# Changes to a minibinder against a Stage 0 sporulation protein A homolog

The binder covers a largely helical surface of the Stage 0 sporulation protein A homolog from Eubacteriales, where a hydrophobic patch lies among acidic and basic side chains. The binder has 81 residues and meets this surface through its second and third helices.

Target sequence: MYRLLIVEDDNIIAGVVSEHLARWGYEVRCTEDFSKVLEDFIRFEPHLVLMDISLPFYNGYYWCAEIRKLSRTPVIFISSAGDNMNIVMAVNMGGDDFVAKPFDLEVLRAKIQALLRRTYAYNEQTSRISTGSKRSSTPWCLAGRPSTIPSGRNSS

Starting binder sequence: GAEEAKENYDEAKEEFLEAKEEAMNGGSEQAAKDAQDNLKEKLIAFYEAAQSLEGEEAEKLQEEMRDRMMDVMKLRALLNQ

Co-folded model of the target and the binder:
Amino acid sequence: MYRLLIVEDDNIIAGVVSEHLARWGYEVRCTEDFSKVLEDFIRFEPHLVLMDISLPFYNGYYWCAEIRKLSRTPVIFISSAGDNMNIVMAVNMGGDDFVAKPFDLEVLRAKIQALLRRTYAYNEQTSRISTGSKRSSTPWCLAGRPSTIPSGRNSS
Amino acid sequence: GAEEAKENYDEAKEEFLEAKEEAMNGGSEQAAKDAQDNLKEKLIAFYEAAQSLEGEEAEKLQEEMRDRMMDVMKLRALLNQ
Repeated sequence: MYRLLIVEDDNIIAGVVSEHLARWGYEVRCTEDFSKVLEDFIRFEPHLVLMDISLPFYNGYYWCAEIRKLSRTPVIFISSAGDNMNIVMAVNMGGDDFVAKPFDLEVLRAKIQALLRRTYAYNEQTSRISTGSKRSSTPWCLAGRPSTIPSGRNSS
Repeated sequence: GAEEAKENYDEAKEEFLEAKEEAMNGGSEQAAKDAQDNLKEKLIAFYEAAQSLEGEEAEKLQEEMRDRMMDVMKLRALLNQ
């Protein structure tokens, strides 16, 4: 079961996101003290963090930098219309993806699923490789390389 | 300081491993869970002690903190069997 930490000071947004993700089988925790985000991170040990940029005390970029002192845990930024976020900015700030408010909950869930798979799918990808190492399904093969084109990269 | 906090973490890790071994041999499962919680608190203390450091010293300690956060995640898996 994947653990997701939500760092969002709008309780309505945090609650709606939390309920949606819990329905899909995630274990979800929402930060309540925004001066202690790092303590929540260490104690909860999340597999992924949803990080709003506009937070009290310190912004989401600050907390992402603090998380990077400890781990490569995936971070998806939640941006407002005024933040002008894009994927290049998210990566430069240490994050892995973003969603802009207002966002579709299914789009958010799909981004979470894709990022968890990319980051932790080593076990899932290893299982698929055992059953789906069908290099015969690819029409050609370079010497010394699988004929199946592995597109996913386990990074973190 | 930060070196003392790191040593406190390393000691708490050994205490956790001993508590887990005892739990596997019929000892207290709660004692192993309590030791894991203490381990996380020592990591928090290490992080806090390292916050004022800068430059090469801070970068070295950040690497050591990352290693220990990885440990926390692996040791949680031992509790879940």

All structures and outcomes here are computed predictions, and none has been measured in an experiment. Each variant is made from the best design so far and compared with it. Target residues are labelled as such, and all others belong to the binder.

## Helix 2 and the target's charged side chains

Y47F+L78A is predicted to be strongly affinity-reducing. Y47, on helix 2, rests against target L38 and hydrogen-bonds to target E66, whereas L78, on helix 3, has no consistent target contact. The variant cannot be placed reliably on the target. Phenylalanine lacks the hydroxyl needed for that hydrogen bond, a plausible cause, although the two changes are not separated.

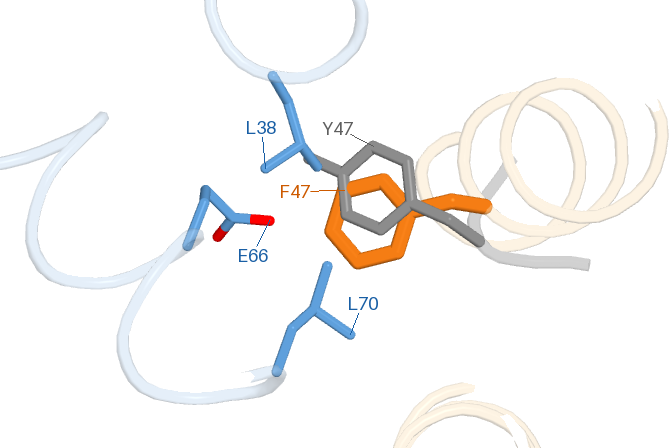
Y47F near target L38, E66 and L70, with the old side chain in gray, the new one in orange and target residues in blue. In every panel, a dashed line is a polar contact in that particular model; only those that persist from model to model count as bonds in the text.

Introducing Y47Q is expected to lower binding sharply, and no dependable complex emerges. Glutamine can form hydrogen bonds but is shorter than tyrosine and has no ring to lay against target L38. Both replacements fit the inference that this position needs ring and hydroxyl together.

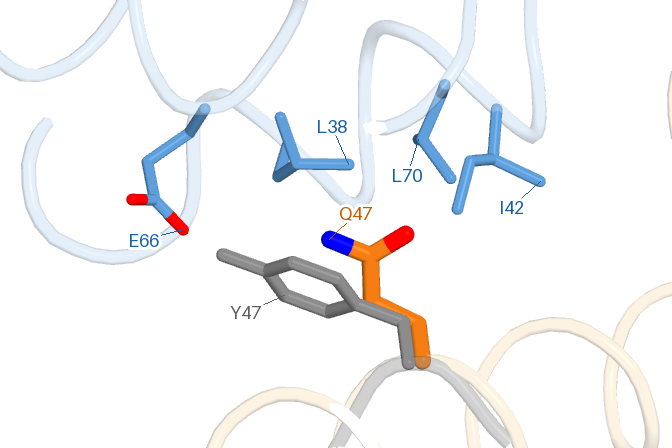
Y47Q laid onto the earlier design's pose, with target L38, I42, E66 and L70.

E41A+E48R shows about the same predicted binding as the starting design. On helix 2, R48 turns a like-charge approach to target E39 into a salt bridge. However, A41 gives up the salt bridge to target R43, and Q51 loses its hydrogen bond to target E66. Gains and losses may cancel, and neither change is kept.

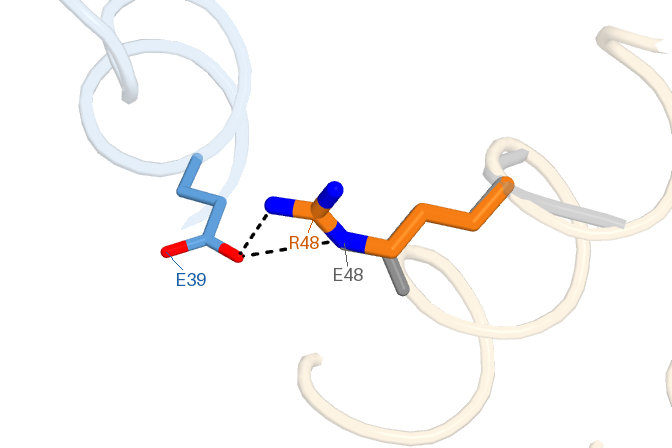
E48R beside target E39, with the old binder laid onto the new pose.

For the K40W variant, modelled binding strength shrinks greatly. K40, on helix 2, lies against target R43 and E45, hydrogen-bonding to the backbone of the first and forming a salt bridge with the second. The variant's placement is uncertain, but a bulky, neutral indole cannot reproduce that charge pairing.

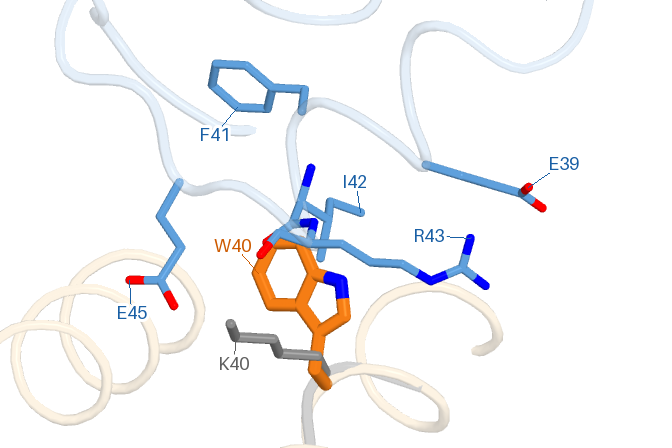
K40W laid onto the earlier design's pose, with target I42, R43 and E45 among the residues drawn.

With Q36M in place, the binder is predicted to match the starting design. Both side chains only graze target E45 from helix 2, so exchanging a polar amide for a thioether probably matters little. The change is not kept.

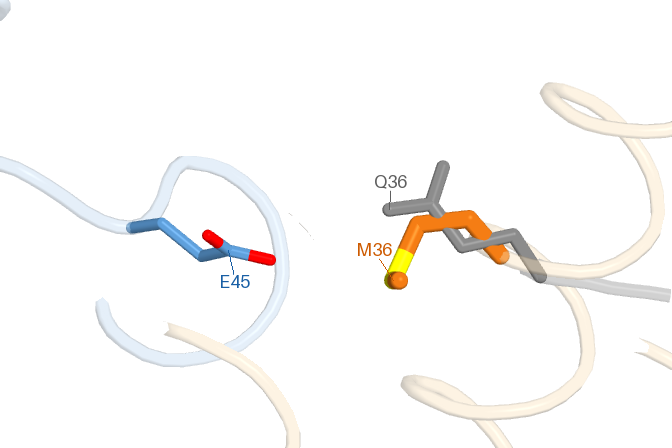
Q36M beside target E45.

Here E48K+Q51L lowers computed binding steeply, leaving no reliable binding mode. Leucine cannot make the hydrogen bonds that Q51 extends from helix 2 to target E66 and K69. Lysine should complement target E39, and a positive residue at position 48 is tolerated alongside E41A. Suspicion therefore falls on Q51L, though no variant isolates it.

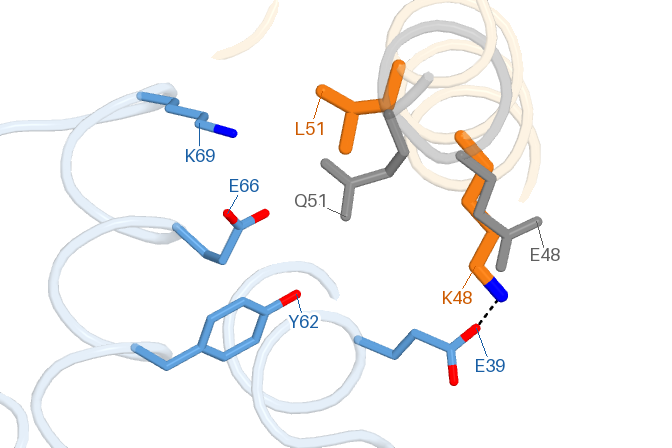
Q51L and E48K with target E39, Y62, E66 and K69.

## Helix 3 beside target E45

R76H is predicted to be affinity-reducing. R76 contacts target R3 and E45, forming a salt bridge with the glutamate despite the like charge of the nearby arginine. The variant's contacts are uncertain. Histidine is shorter and mostly neutral, so losing the bridge may cost more than easing the repulsion returns.

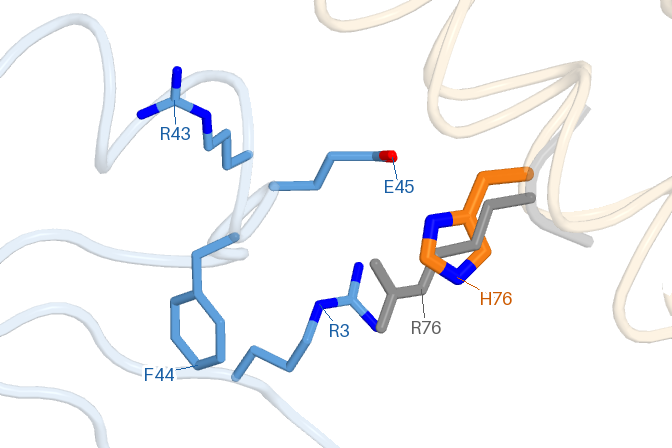
R76H with target R3, R43, F44 and E45.

Introducing V72I is expected to raise binding. Both residues sit against target E45, so no new partner explains the gain. Isoleucine keeps the branched shape and adds one carbon, which may fill the space more closely. V72I is carried forward.

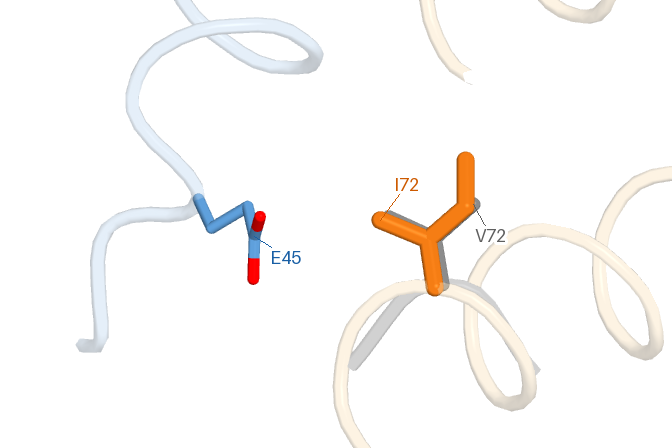
V72I beside target E45, with the old binder laid onto the new pose.

## The hydrophobic patch, its rim and the supporting helix

Q36Y+R66M is a large predicted regression from the V72I design and has no well-defined placement. Q36 only brushes target E45, while R66, on helix 3, lies along target K69 and L70. Methionine offers a long chain but cannot donate the hydrogen bonds to the target backbone that arginine makes in the starting design. That may matter, although the added tyrosine could also contribute.

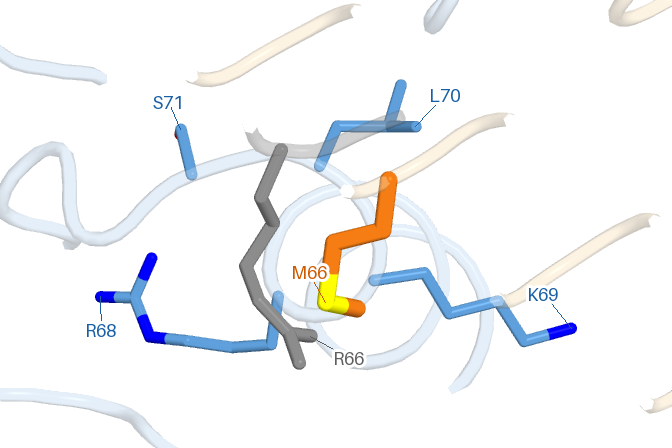
R66M with target R68, K69, L70 and S71.

For the Y9F variant, predicted binding strength grows. Position 9 is on helix 1, and neither residue keeps a contact with the target, so the contacts do not explain the result. Removing the hydroxyl might improve the binder's internal packing. Y9F joins V72I in the best design so far.

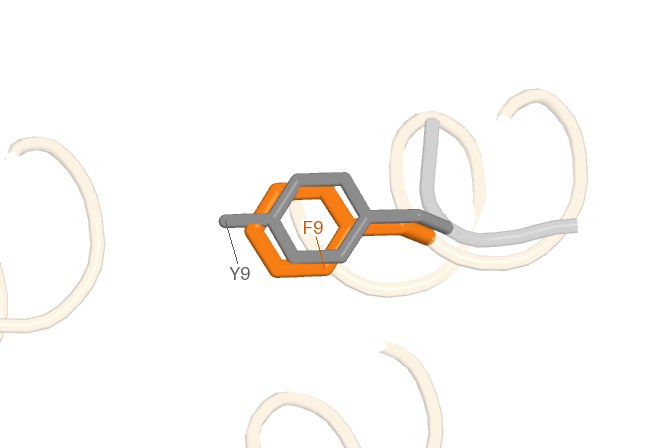
Y9F, with no target residue close enough to be drawn.

With E41I+M65N in place, the binder is predicted to fall far short of the best design so far, and its position becomes uncertain. E41I removes the charge that pairs with target R43. M65N puts a short, polar amide where methionine on helix 3 meets target L70. Since the salt bridge is also lost in the neutral E41A+E48R variant, the hydrophobic contact seems the likelier cause, though this remains an inference.

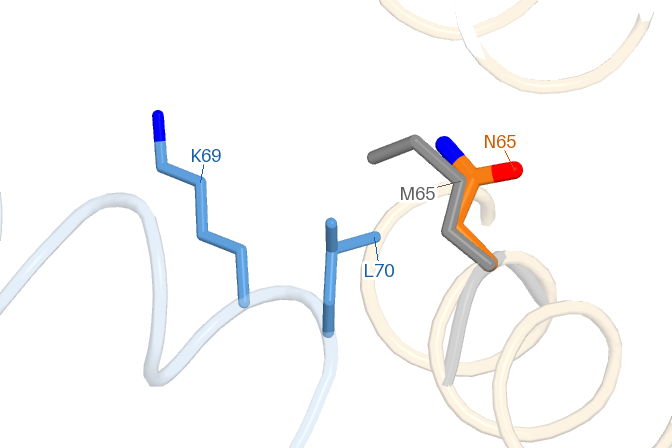
M65N with target K69 and L70.

Here I44W greatly lowers modelled binding. I44, on helix 2, nestles against target E39, I42 and R43, and the variant yields no trustworthy complex. Tryptophan is also hydrophobic, so its size and shape are the probable difficulty.

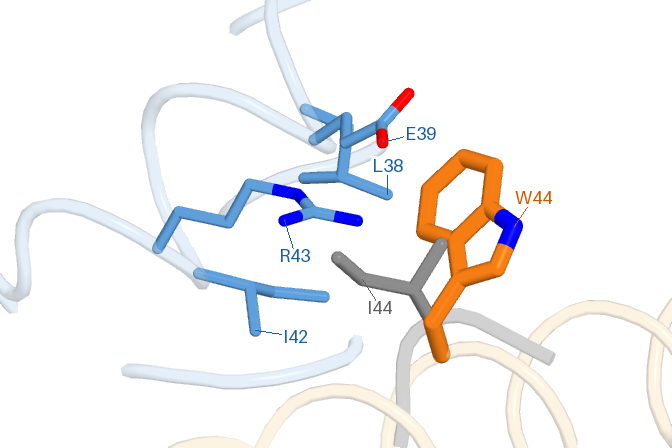
I44W with target L38, E39, I42 and R43.

M69L is computed to be strongly affinity-reducing. From helix 3, M69 reaches target F41, I42, E45 and L70, whereas leucine retains only target L70. The hydrogen bond from R66 also shifts from the backbone of target R68 to that of target K69, and R76 loses its packing against target R3. Methionine's longer, flexible chain apparently spans the patch in a way that branched leucine cannot.

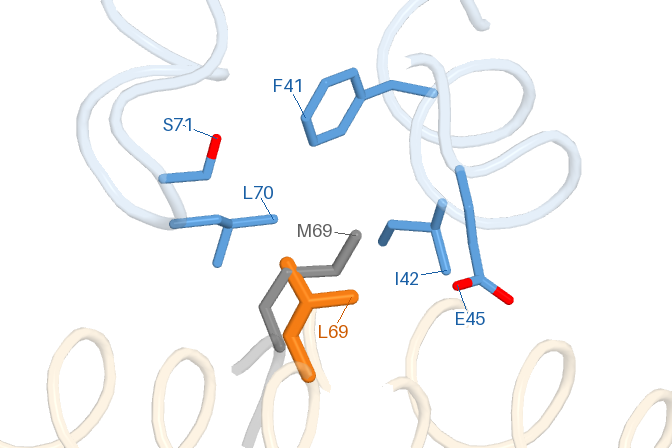
M69L with target F41, I42, E45, L70 and S71.

Introducing Q62L+R66F is expected to lower binding severely, and the new contacts cannot be assigned. On helix 3, Q62 leans on target K69, while R66 contacts target K69 and L70 and hydrogen-bonds to the backbone of target R68. Two nonpolar replacements may suit this polar rim poorly. Both variants that remove R66 fare badly, but each carries a second change.

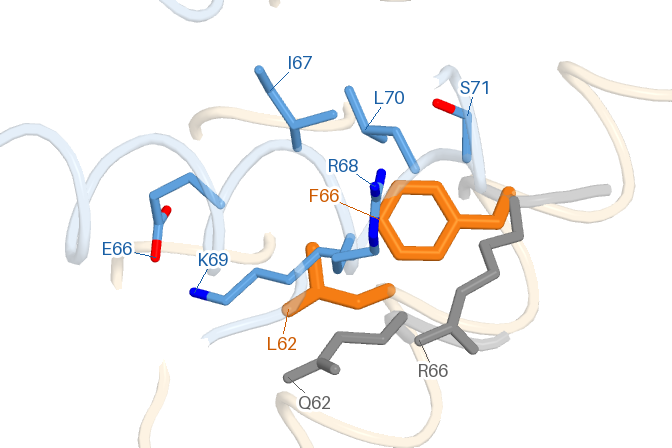
R66F and Q62L laid onto the earlier design's pose, with target residues E66 through S71.

Q36H+M73F is a large predicted improvement on the best design so far. H36 grazes target E45 just as glutamine does. On helix 3, F73 keeps methionine's light contact with target E45 and adds one with target R3, while K40 gains packing against target I42. The rings may help seat the binder, but these small differences do not fully explain the gain or show which change is responsible. Both are carried forward.

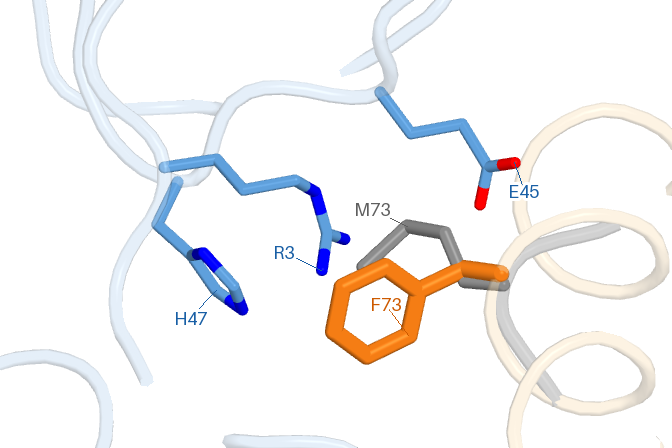
M73F with target R3, E45 and H47, the old binder laid onto the new pose.

For the L43F+Q62F variant, computed binding strength shrinks. F43, on helix 2, keeps leucine's contact with target I42, and F62 keeps glutamine's contact with target K69. Both F43 and Y47 now reach target L70. However, Q51 loses its hydrogen bonds to target E66 and K69, and M69 loses its packing against target E45. The added bulk may shift the interface, sacrificing more than the new hydrophobic contacts provide.

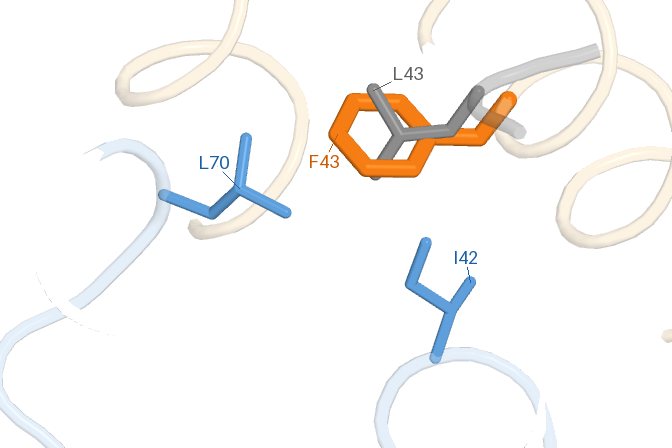
L43F with target I42 and L70.

## The whole interface

The best design overall carries Y9F+Q36H+V72I+M73F and is predicted to bind far better than the starting design. Its interface is modelled with confidence, retains most of the original contacts and includes one between M70 and target L142.

Final binder sequence: GAEEAKENFDEAKEEFLEAKEEAMNGGSEQAAKDAHDNLKEKLIAFYEAAQSLEGEEAEKLQEEMRDRMMDIFKLRALLNQ

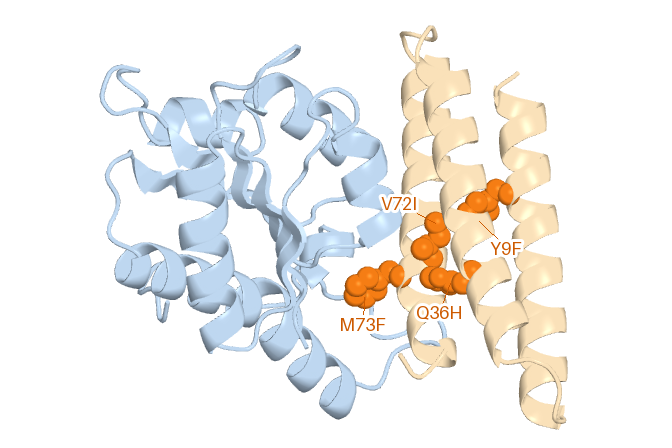
The final complex, with the target in pale blue, the binder in pale orange and side chains that differ from the start as orange spheres.

The predictions favor closely fitted hydrophobic side chains over target F41, I42 and L70: a flexible methionine at binder position 69, a compact isoleucine at 44 and, less certainly, L43 and M65. Around them, they favor Y47 and probably Q51 as hydrogen-bond partners for target E66 and, in the case of Q51, target K69. R66 also appears worth keeping beside the target backbone. Target E45 is best served by positive charges at positions 40 and 76, with isoleucine at 72.

The changes to avoid are those that remove these polar groups, shorten the reach of M69 or crowd the central patch with large rings. The predicted gains come from a small enlargement at position 72, the H36 and F73 pair at the edge of the interface, and phenylalanine at position 9, away from the target.